Client: The target is the osmotically inducible protein OsmC from Elusimicrobiota, possibly just one domain of it: MTAITCTYTGDGETELVHGPTGSTIQTDLPPDNGGKGRRFSPTDLLAAAFASCVLTIMGKMAATRKEQFEGARVEIEKRMAQNPRRVGEFVLKITFPAHFTPEQKKFYQTAVNACPVHQTLREDVKITVEVR

The starting design is an 82-residue minibinder: GIITILEEILNKVNTASTEELAILLEKLIEEFKKAGSISETIIELTTEVITKVSKKNPELSELIAELSGEFEAKQIISKDDF

In silico complex, binder last:
């Protein structure tokens, strides 16, 4: 079990501490929601978790196959929905290493569905994958 | 479920059309997406399906890549280190 402490530090900001390691994350609200917009918002952290989870699984798949995965990246767009205010869509724009074949791209894209962060999202959150 | 589809593919790999095999592979991929865990029997049969279908049906290479990804990703997320 991993313990994480989150402390409200004022002005819509929080500090999170990863208990086992002491690693920290700080959040803020965007200016259009009363914050200063200097850091990740809470829903930005959700987007970051999704992108990181996908790439982590892909990296492990690559290690198992002894394939070079360095240079792969995901750009993720978070699109808000209303009633209630929530994330309505994540768009993952995936850049694979230049040497990847179409078959490799199909193989690695399966990490998007397998990702536990994705599996935890409400089913009505739209997931769009664009391969570059 | 999964074992039944795997066995059907293996029984038909030498006689079925590429189109029929594609339909069966798509069904198998859908079942892997739903599965919580995979047994040793499923691992063995899936490995055999991938090998035999790939060898005889190069046109199905992208479907086989998708099946391989679903299969391997599920094994990764079930380990203690994820």
């Amino acid at each position: 079990m991993t313990a994480i402490t989150c402390t409200y530090t004022g002005d819509g900001e929080t500090e999170l501490v990863h208990g086992p390691t002491g690693s920290t994350i700080q959040t803020d609200l965007p200016p259009d929601n009363g914050g200063k917009g200097r850091r990740f918002s809470p829903t930005d952290l959700l987007a970051a978790a999704f992108a990181s989870c996908v790439l982590t699984i892909m990296g492990k798949m690559a290690a198992t196959r002894k394939e070079q995965f360095e240079g792969a990246r995901v750009e993720i767009e978070k699109r808000m929905a209303q009633n209630p205010r929530r994330v309505g869509e994540f768009v993952l724009k995936i850049t694979f290493p230049a040497h990847f074949t179409p078959e490799q791209k199909k193989f690695y894209q399966t990490a998007v569905n397998a990702c536990p962060v994705h599996q935890t999202l409400r089913e009505d959150v739209k997931i769009t994958v664009e391969v570059r | 479920g999964i074992i039944t589809i795997l066995e059907e593919i293996l029984n038909k790999v030498n006689t079925a059309s590429t189109e029929e095999l594609a339909i069966l592979l798509e069904k198998l991929i859908e079942e892997f997406k739903k599965a919580g865990s995979i047994s040793e029997t499923i691992i063995e049969l899936t490995t055999e399906v991938i090998t035999k279908v790939s060898k005889k049906n190069p046109e199905l290479s992208e479907l086989i890549a998708e099946l391989s990804g679903e299969f391997e990703a599920k094994q990764i997320i079930s380990k203690d280190d994820f």

Where do they meet?

Consultant: The binder's fourth helix and the loop after it lie against a helical surface of the target. Binder S61, E62, A65 and S68 face target E103 and F107. The backbone at binder G69 and E70 hydrogen-bonds to target T110, and binder E72 forms a salt bridge with target R65. Further along, binder A73, I76, I77 and F82 cover a largely nonpolar patch of target C53, T56, I57, K60, M61 and P116.

All structures and effects here come from computer prediction, and none is confirmed by experiment. Each mutant is compared with the baseline, the best design up to that point.

Client: What happens with E62N and F82L?

Consultant: Predicted binding is weaker. Binder E62 sits near the like charge of target E103, while F82 rests against target C53, T56, I57, K60 and P116. The mutant has no reliable placement, so its contacts are unknown. Leucine may cover that patch less well than a ring, but either mutation could be responsible. Neither is kept.

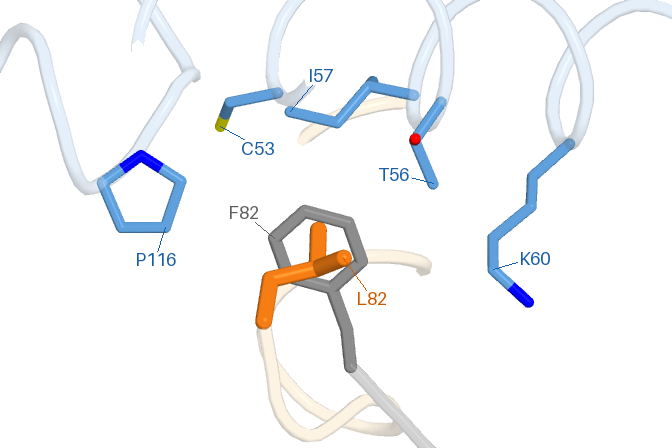
F82L near target C53, T56, I57, K60 and P116, with the old side chain gray, the new one orange and target residues blue. Each close-up shows one of several predicted models, with close polar atoms joined by dashes; the text follows the consensus of the predictions, so the two can differ.

Client: And A73H with I76M?

Consultant: That is a large predicted loss, and both are dropped. In the baseline, both binder residues touch target M61, and I76 also meets K60. The model cannot settle on a bound arrangement for the mutant. Histidine might crowd the space alanine fills, or flexible methionine might fit less snugly than isoleucine.

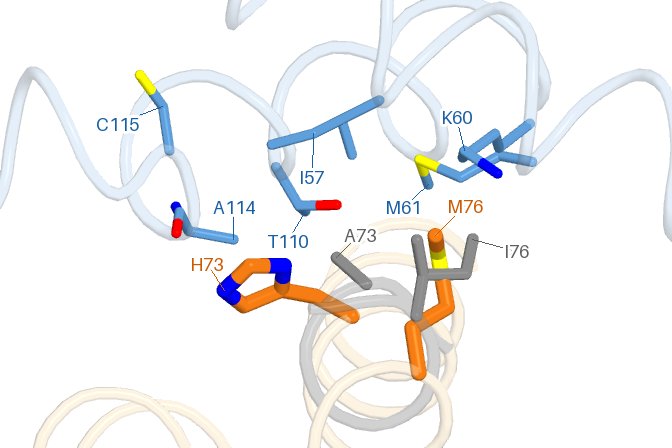
A73H and I76M laid onto the earlier design's pose, with target I57, K60, M61, T110, A114 and C115.

Client: What about E70Y?

Consultant: It is expected to be a stronger binder and becomes the baseline. Tyrosine retains glutamate's backbone hydrogen bond and contact with target T110, and also reaches target N113. The broad ring probably helps by covering more of the target helix.

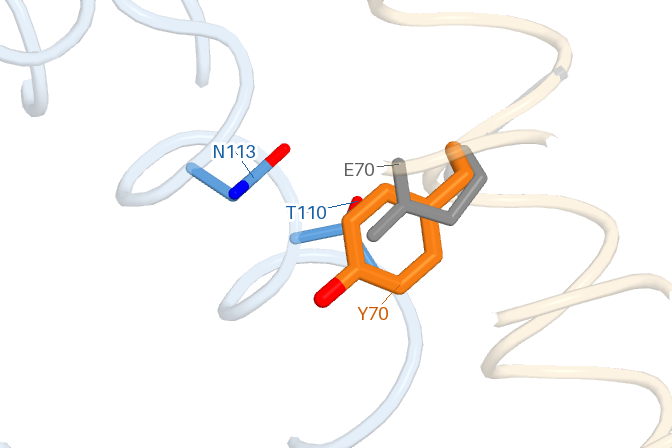
E70Y beside target T110 and N113.

Client: How does E72T fare?

Consultant: It ranks better and is carried forward. The salt bridge to target R65 disappears, but threonine stays against target F107 and adds contact with M61. An exposed salt bridge often contributes little, because water competes for both charges. A compact, partly nonpolar side chain seems better suited to these greasy neighbors.

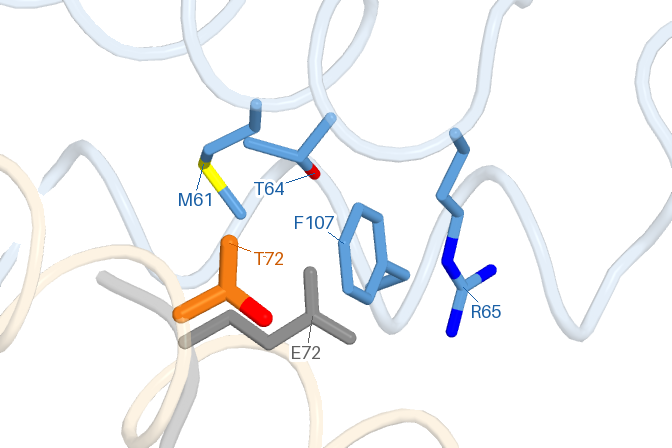
E72T among target M61, T64, R65 and F107.

Client: What does F82Y do?

Consultant: Predicted binding is about the same, so F82 stays. In the current baseline, phenylalanine touches target T56, I57 and K60. Tyrosine keeps these, reaches P116 and hydrogen-bonds to K60. The additions bring no clear benefit, perhaps because the new bond only replaces one to water.

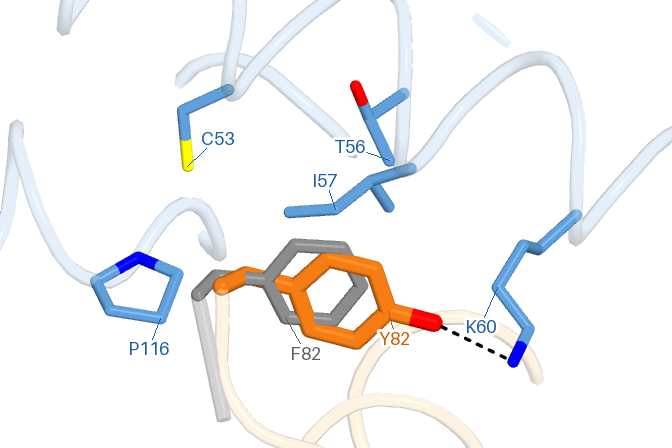
F82Y with target C53, T56, I57, K60 and P116.

Client: Suppose we take E62D and A73L.

Consultant: The mutant is far less likely to bind, by the model, and is set aside. Glutamate at binder position 62 rests against target E103, whereas aspartate only grazes E103 and K106. Leucine extends position 73's contacts from target M61 to T110 and A114.

Elsewhere, binder A65 gains contact with target K106, I76 with T64, and Y70 a hydrogen bond to N113. However, binder G69 and Y70 both lose their backbone bonds to target T110, and I77 leaves target I57. Leucine may be wedging the helix out of position, though E62D could share the blame.

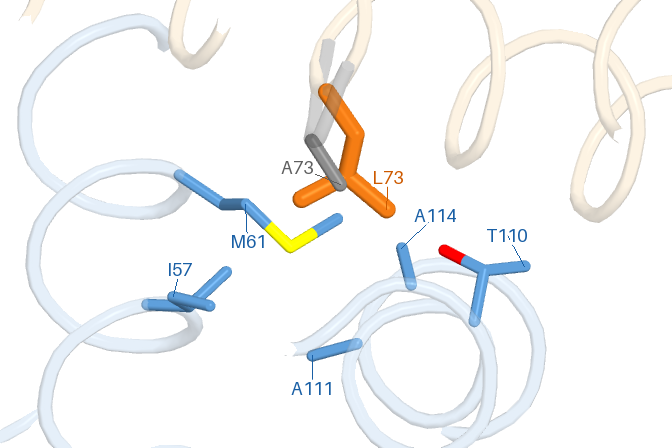
A73L with target I57, M61, T110, A111 and A114.

Client: And I76Q?

Consultant: Predicted binding is much weaker, so I76 remains. Isoleucine lies against target K60 and M61, and with glutamine no dependable complex emerges. Methionine and the carbon stretch of lysine offer a nonpolar surface, which probably suits a branched hydrocarbon better than a polar amide.

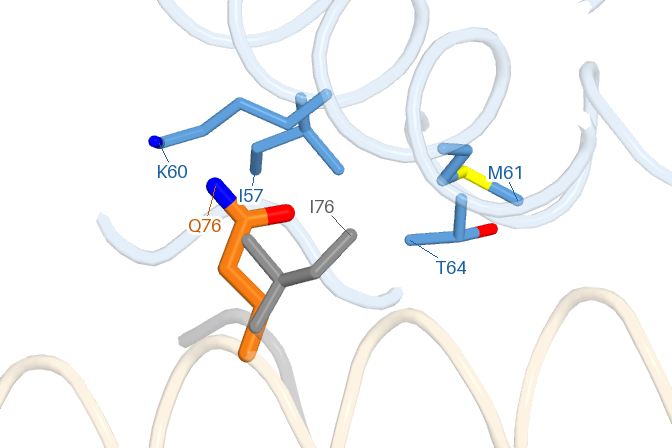
I76Q laid onto the earlier design's pose, with target I57, K60, M61 and T64.

Client: What comes of S68T?

Consultant: A predicted loss, and it is not kept. Serine and threonine both touch target F107, so the contacts don't explain it. The extra methyl might be awkward beside the ring, or threonine's branching might suit the helix less well.

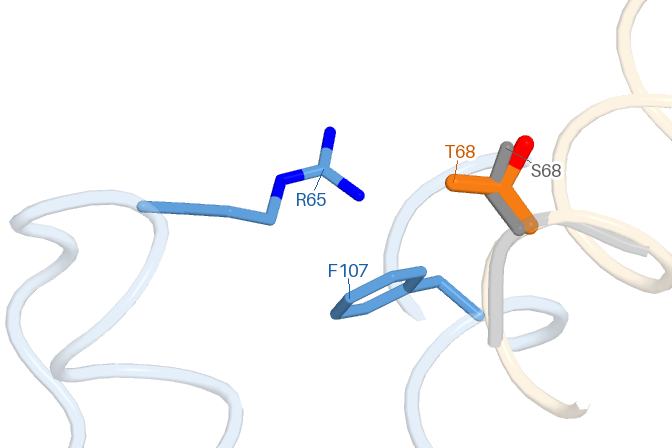
S68T near target R65 and F107.

Client: And S68A at the same position?

Consultant: It ranks about level, and the baseline keeps serine. Alanine preserves the contact with target F107, so the hydroxyl appears dispensable. Taken with threonine, this suggests that small size matters more here than polarity.

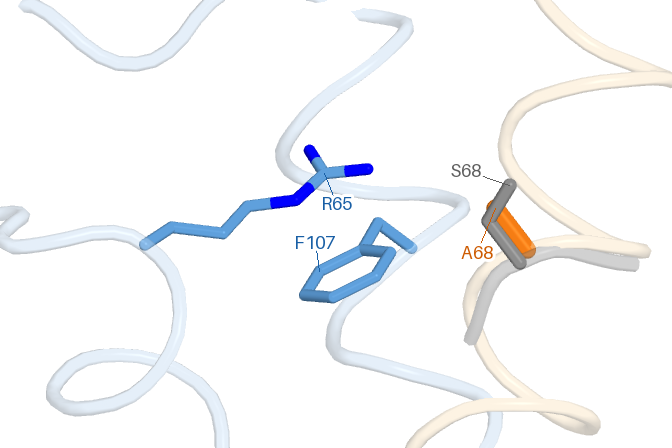
S68A near target R65 and F107.

Client: How about G69A with I77L?

Consultant: It is expected to be a much weaker binder, and neither mutation is retained. In the baseline, binder G69 makes its backbone bond to target T110, and I77 nestles against target I57, A114 and P116. The mutant's position is too uncertain to read contacts from. A methyl could obstruct the close approach at glycine, or leucine's shape could fit poorly, and this pair cannot tell us which.

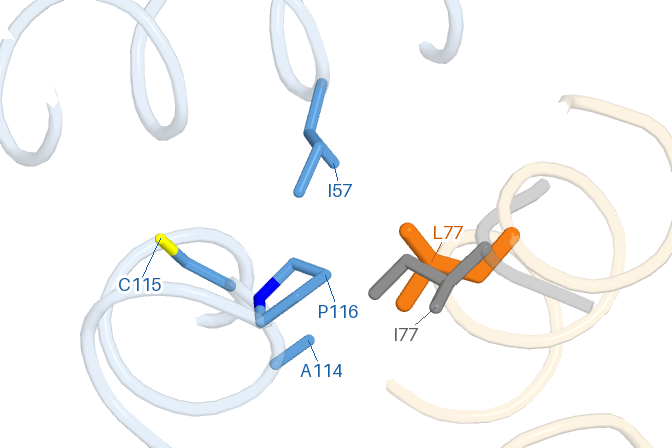
I77L with target I57, A114, C115 and P116.

Client: What about E62R and S68M?

Consultant: The pair ranks far worse and is discarded. Arginine removes the like-charge pairing with target E103 and touches both E103 and P102, while methionine, like serine, meets target F107. Those contacts offer no obvious cause. Too much bulk at binder position 68 would fit the threonine and alanine results, but arginine's effect is not isolated.

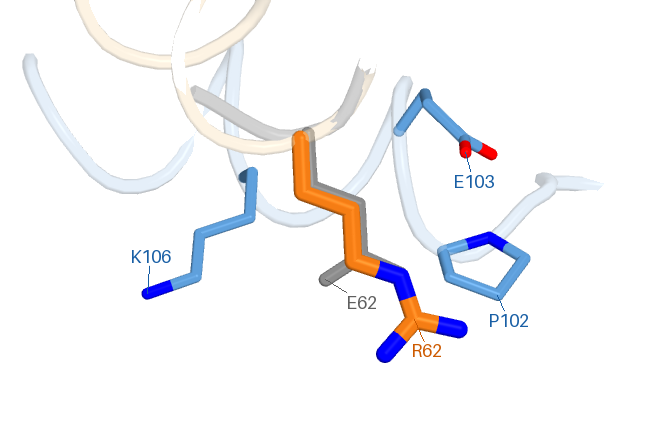
E62R with target P102, E103 and K106.

Client: What does S61R give?

Consultant: No appreciable predicted change, so S61 stays. Serine's hydrogen bond to target E103 becomes a salt bridge, and binder E62 no longer sits close to that like charge. Charge matching at this edge of the site seems to earn little, possibly because water screens it.

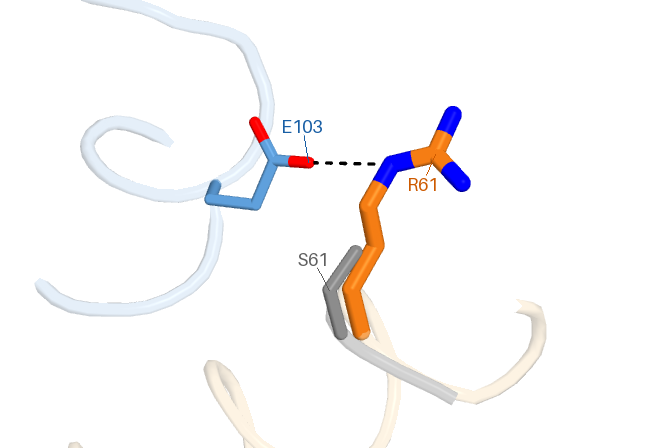
S61R beside target E103.

Client: And G69S?

Consultant: That is a large predicted loss, and glycine is retained. Its backbone bonds to target T110 in the baseline, but the model finds no convincing placement with serine. Since this mutation stands alone, the likely reading is that the helix approaches too closely to allow a side chain. That could also account for the mutant containing G69A.

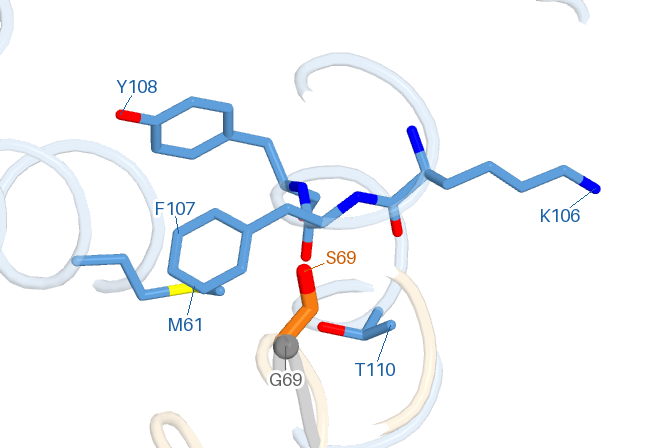
G69S laid onto the earlier design's pose, with target M61, K106, F107, Y108 and T110.

Client: How do Y70N and A73L do together?

Consultant: Predicted binding is far weaker, and both are left out. The baseline has binder Y70 against target T110 and N113, and A73 against M61, while the mutant's binding mode is unresolved. Losing the ring and enlarging the alanine are both plausible causes. Every mutant with a larger residue at 73 ranks far worse, though each carries another mutation too.

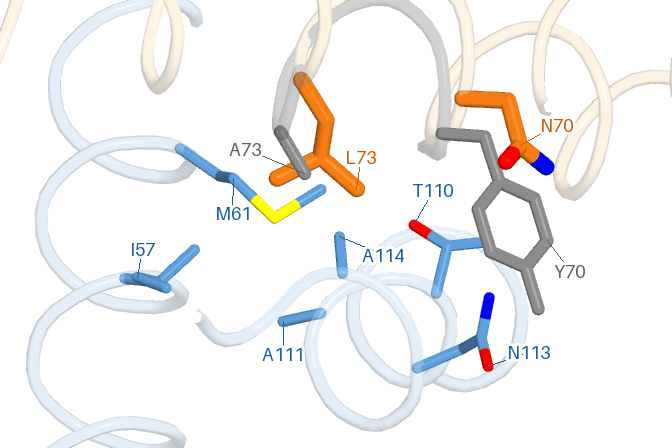
Y70N and A73L with target I57, M61, T110, A111, N113 and A114.

Client: What happens with I77V and D80Y?

Consultant: The mutant is more likely to bind, by the model, and both mutations enter the baseline. Valine keeps isoleucine's contacts with target I57, A114 and P116. In the binder's loop, D80 has no consistent target contact, while tyrosine just brushes target K60. The smaller branched residue may fit more easily, or the ring may add some coverage, but the credit cannot be divided.

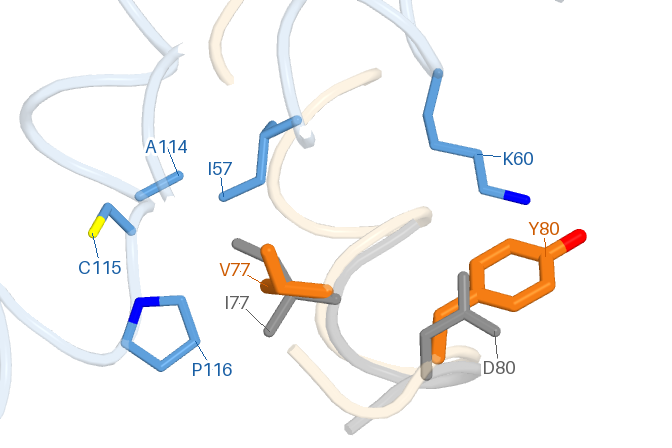
I77V and D80Y with target I57, K60, A114, C115 and P116.

Client: And A65G with F71N?

Consultant: A predicted gain, and both are adopted. Binder A65 rests against target E103, whereas glycine only skims E103, K106 and F107. Position 71 has no lasting target contact with either residue. Binder E62 moves away from the like charge of target E103 and onto K106, S61 loses its hydrogen bond to E103, and T72 gains contact with target T64. Removing the methyl may let the helix settle differently, although F71N could act indirectly through the binder's fold.

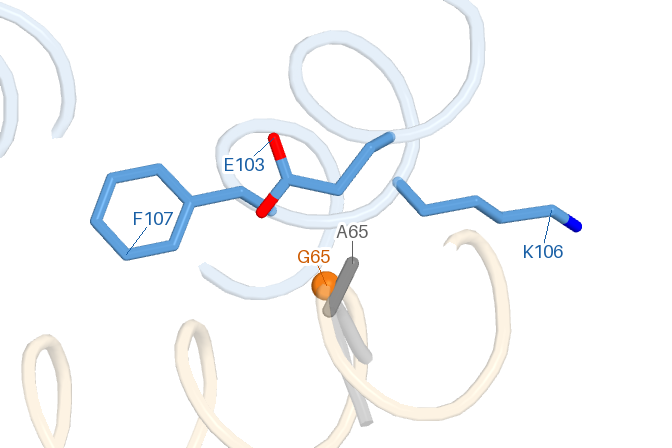
A65G with target E103, K106 and F107.

Client: Which design is best overall?

Consultant: The one carrying A65G, E70Y, F71N, E72T, I77V and D80Y. Its predicted binding is far stronger than the starting design's, and the model is confident in its interface.

Its sequence is: GIITILEEILNKVNTASTEELAILLEKLIEEFKKAGSISETIIELTTEVITKVSKKNPELSELIGELSGYNTAKQIVSKYDF

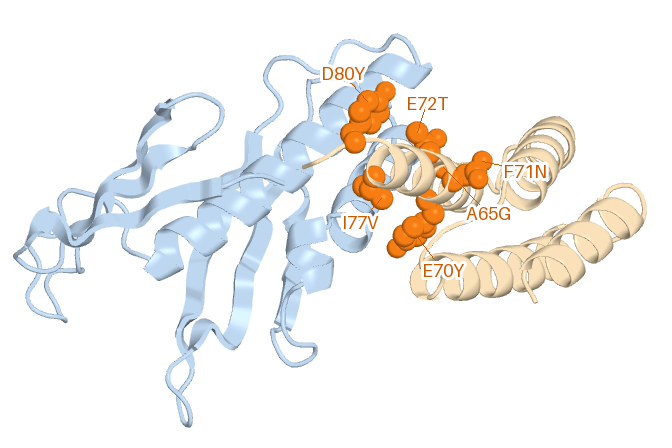
The whole final complex, with the target pale blue, the binder pale orange and side chains that differ from the start as orange spheres.

Client: So what does this target want from a binder?

Consultant: The predictions favor a helix lying close against target F107 and T110, with backbone hydrogen bonds to T110 from binder positions 69 and 70. That goes with glycine at 69, serine or alanine at 68, and probably alanine at 73. Tyrosine at 70 covers target T110 and N113, and threonine at 72 suits target M61, T64 and F107 better than glutamate does.

Beyond that stretch, they favor nonpolar contact: binder I76 against target K60 and M61, a branched residue such as V77 against I57, A114 and P116, and phenylalanine or tyrosine at 82 over T56, I57 and K60. Binder G65, N71, V77 and Y80 are supported only as members of pairs.

The predictions argue against a side chain at 69, added bulk at 68 and probably 73, and a polar residue like glutamine at 76. An extra salt bridge or hydrogen bond at the edges of the site brings no evident gain, so close fit appears to matter most.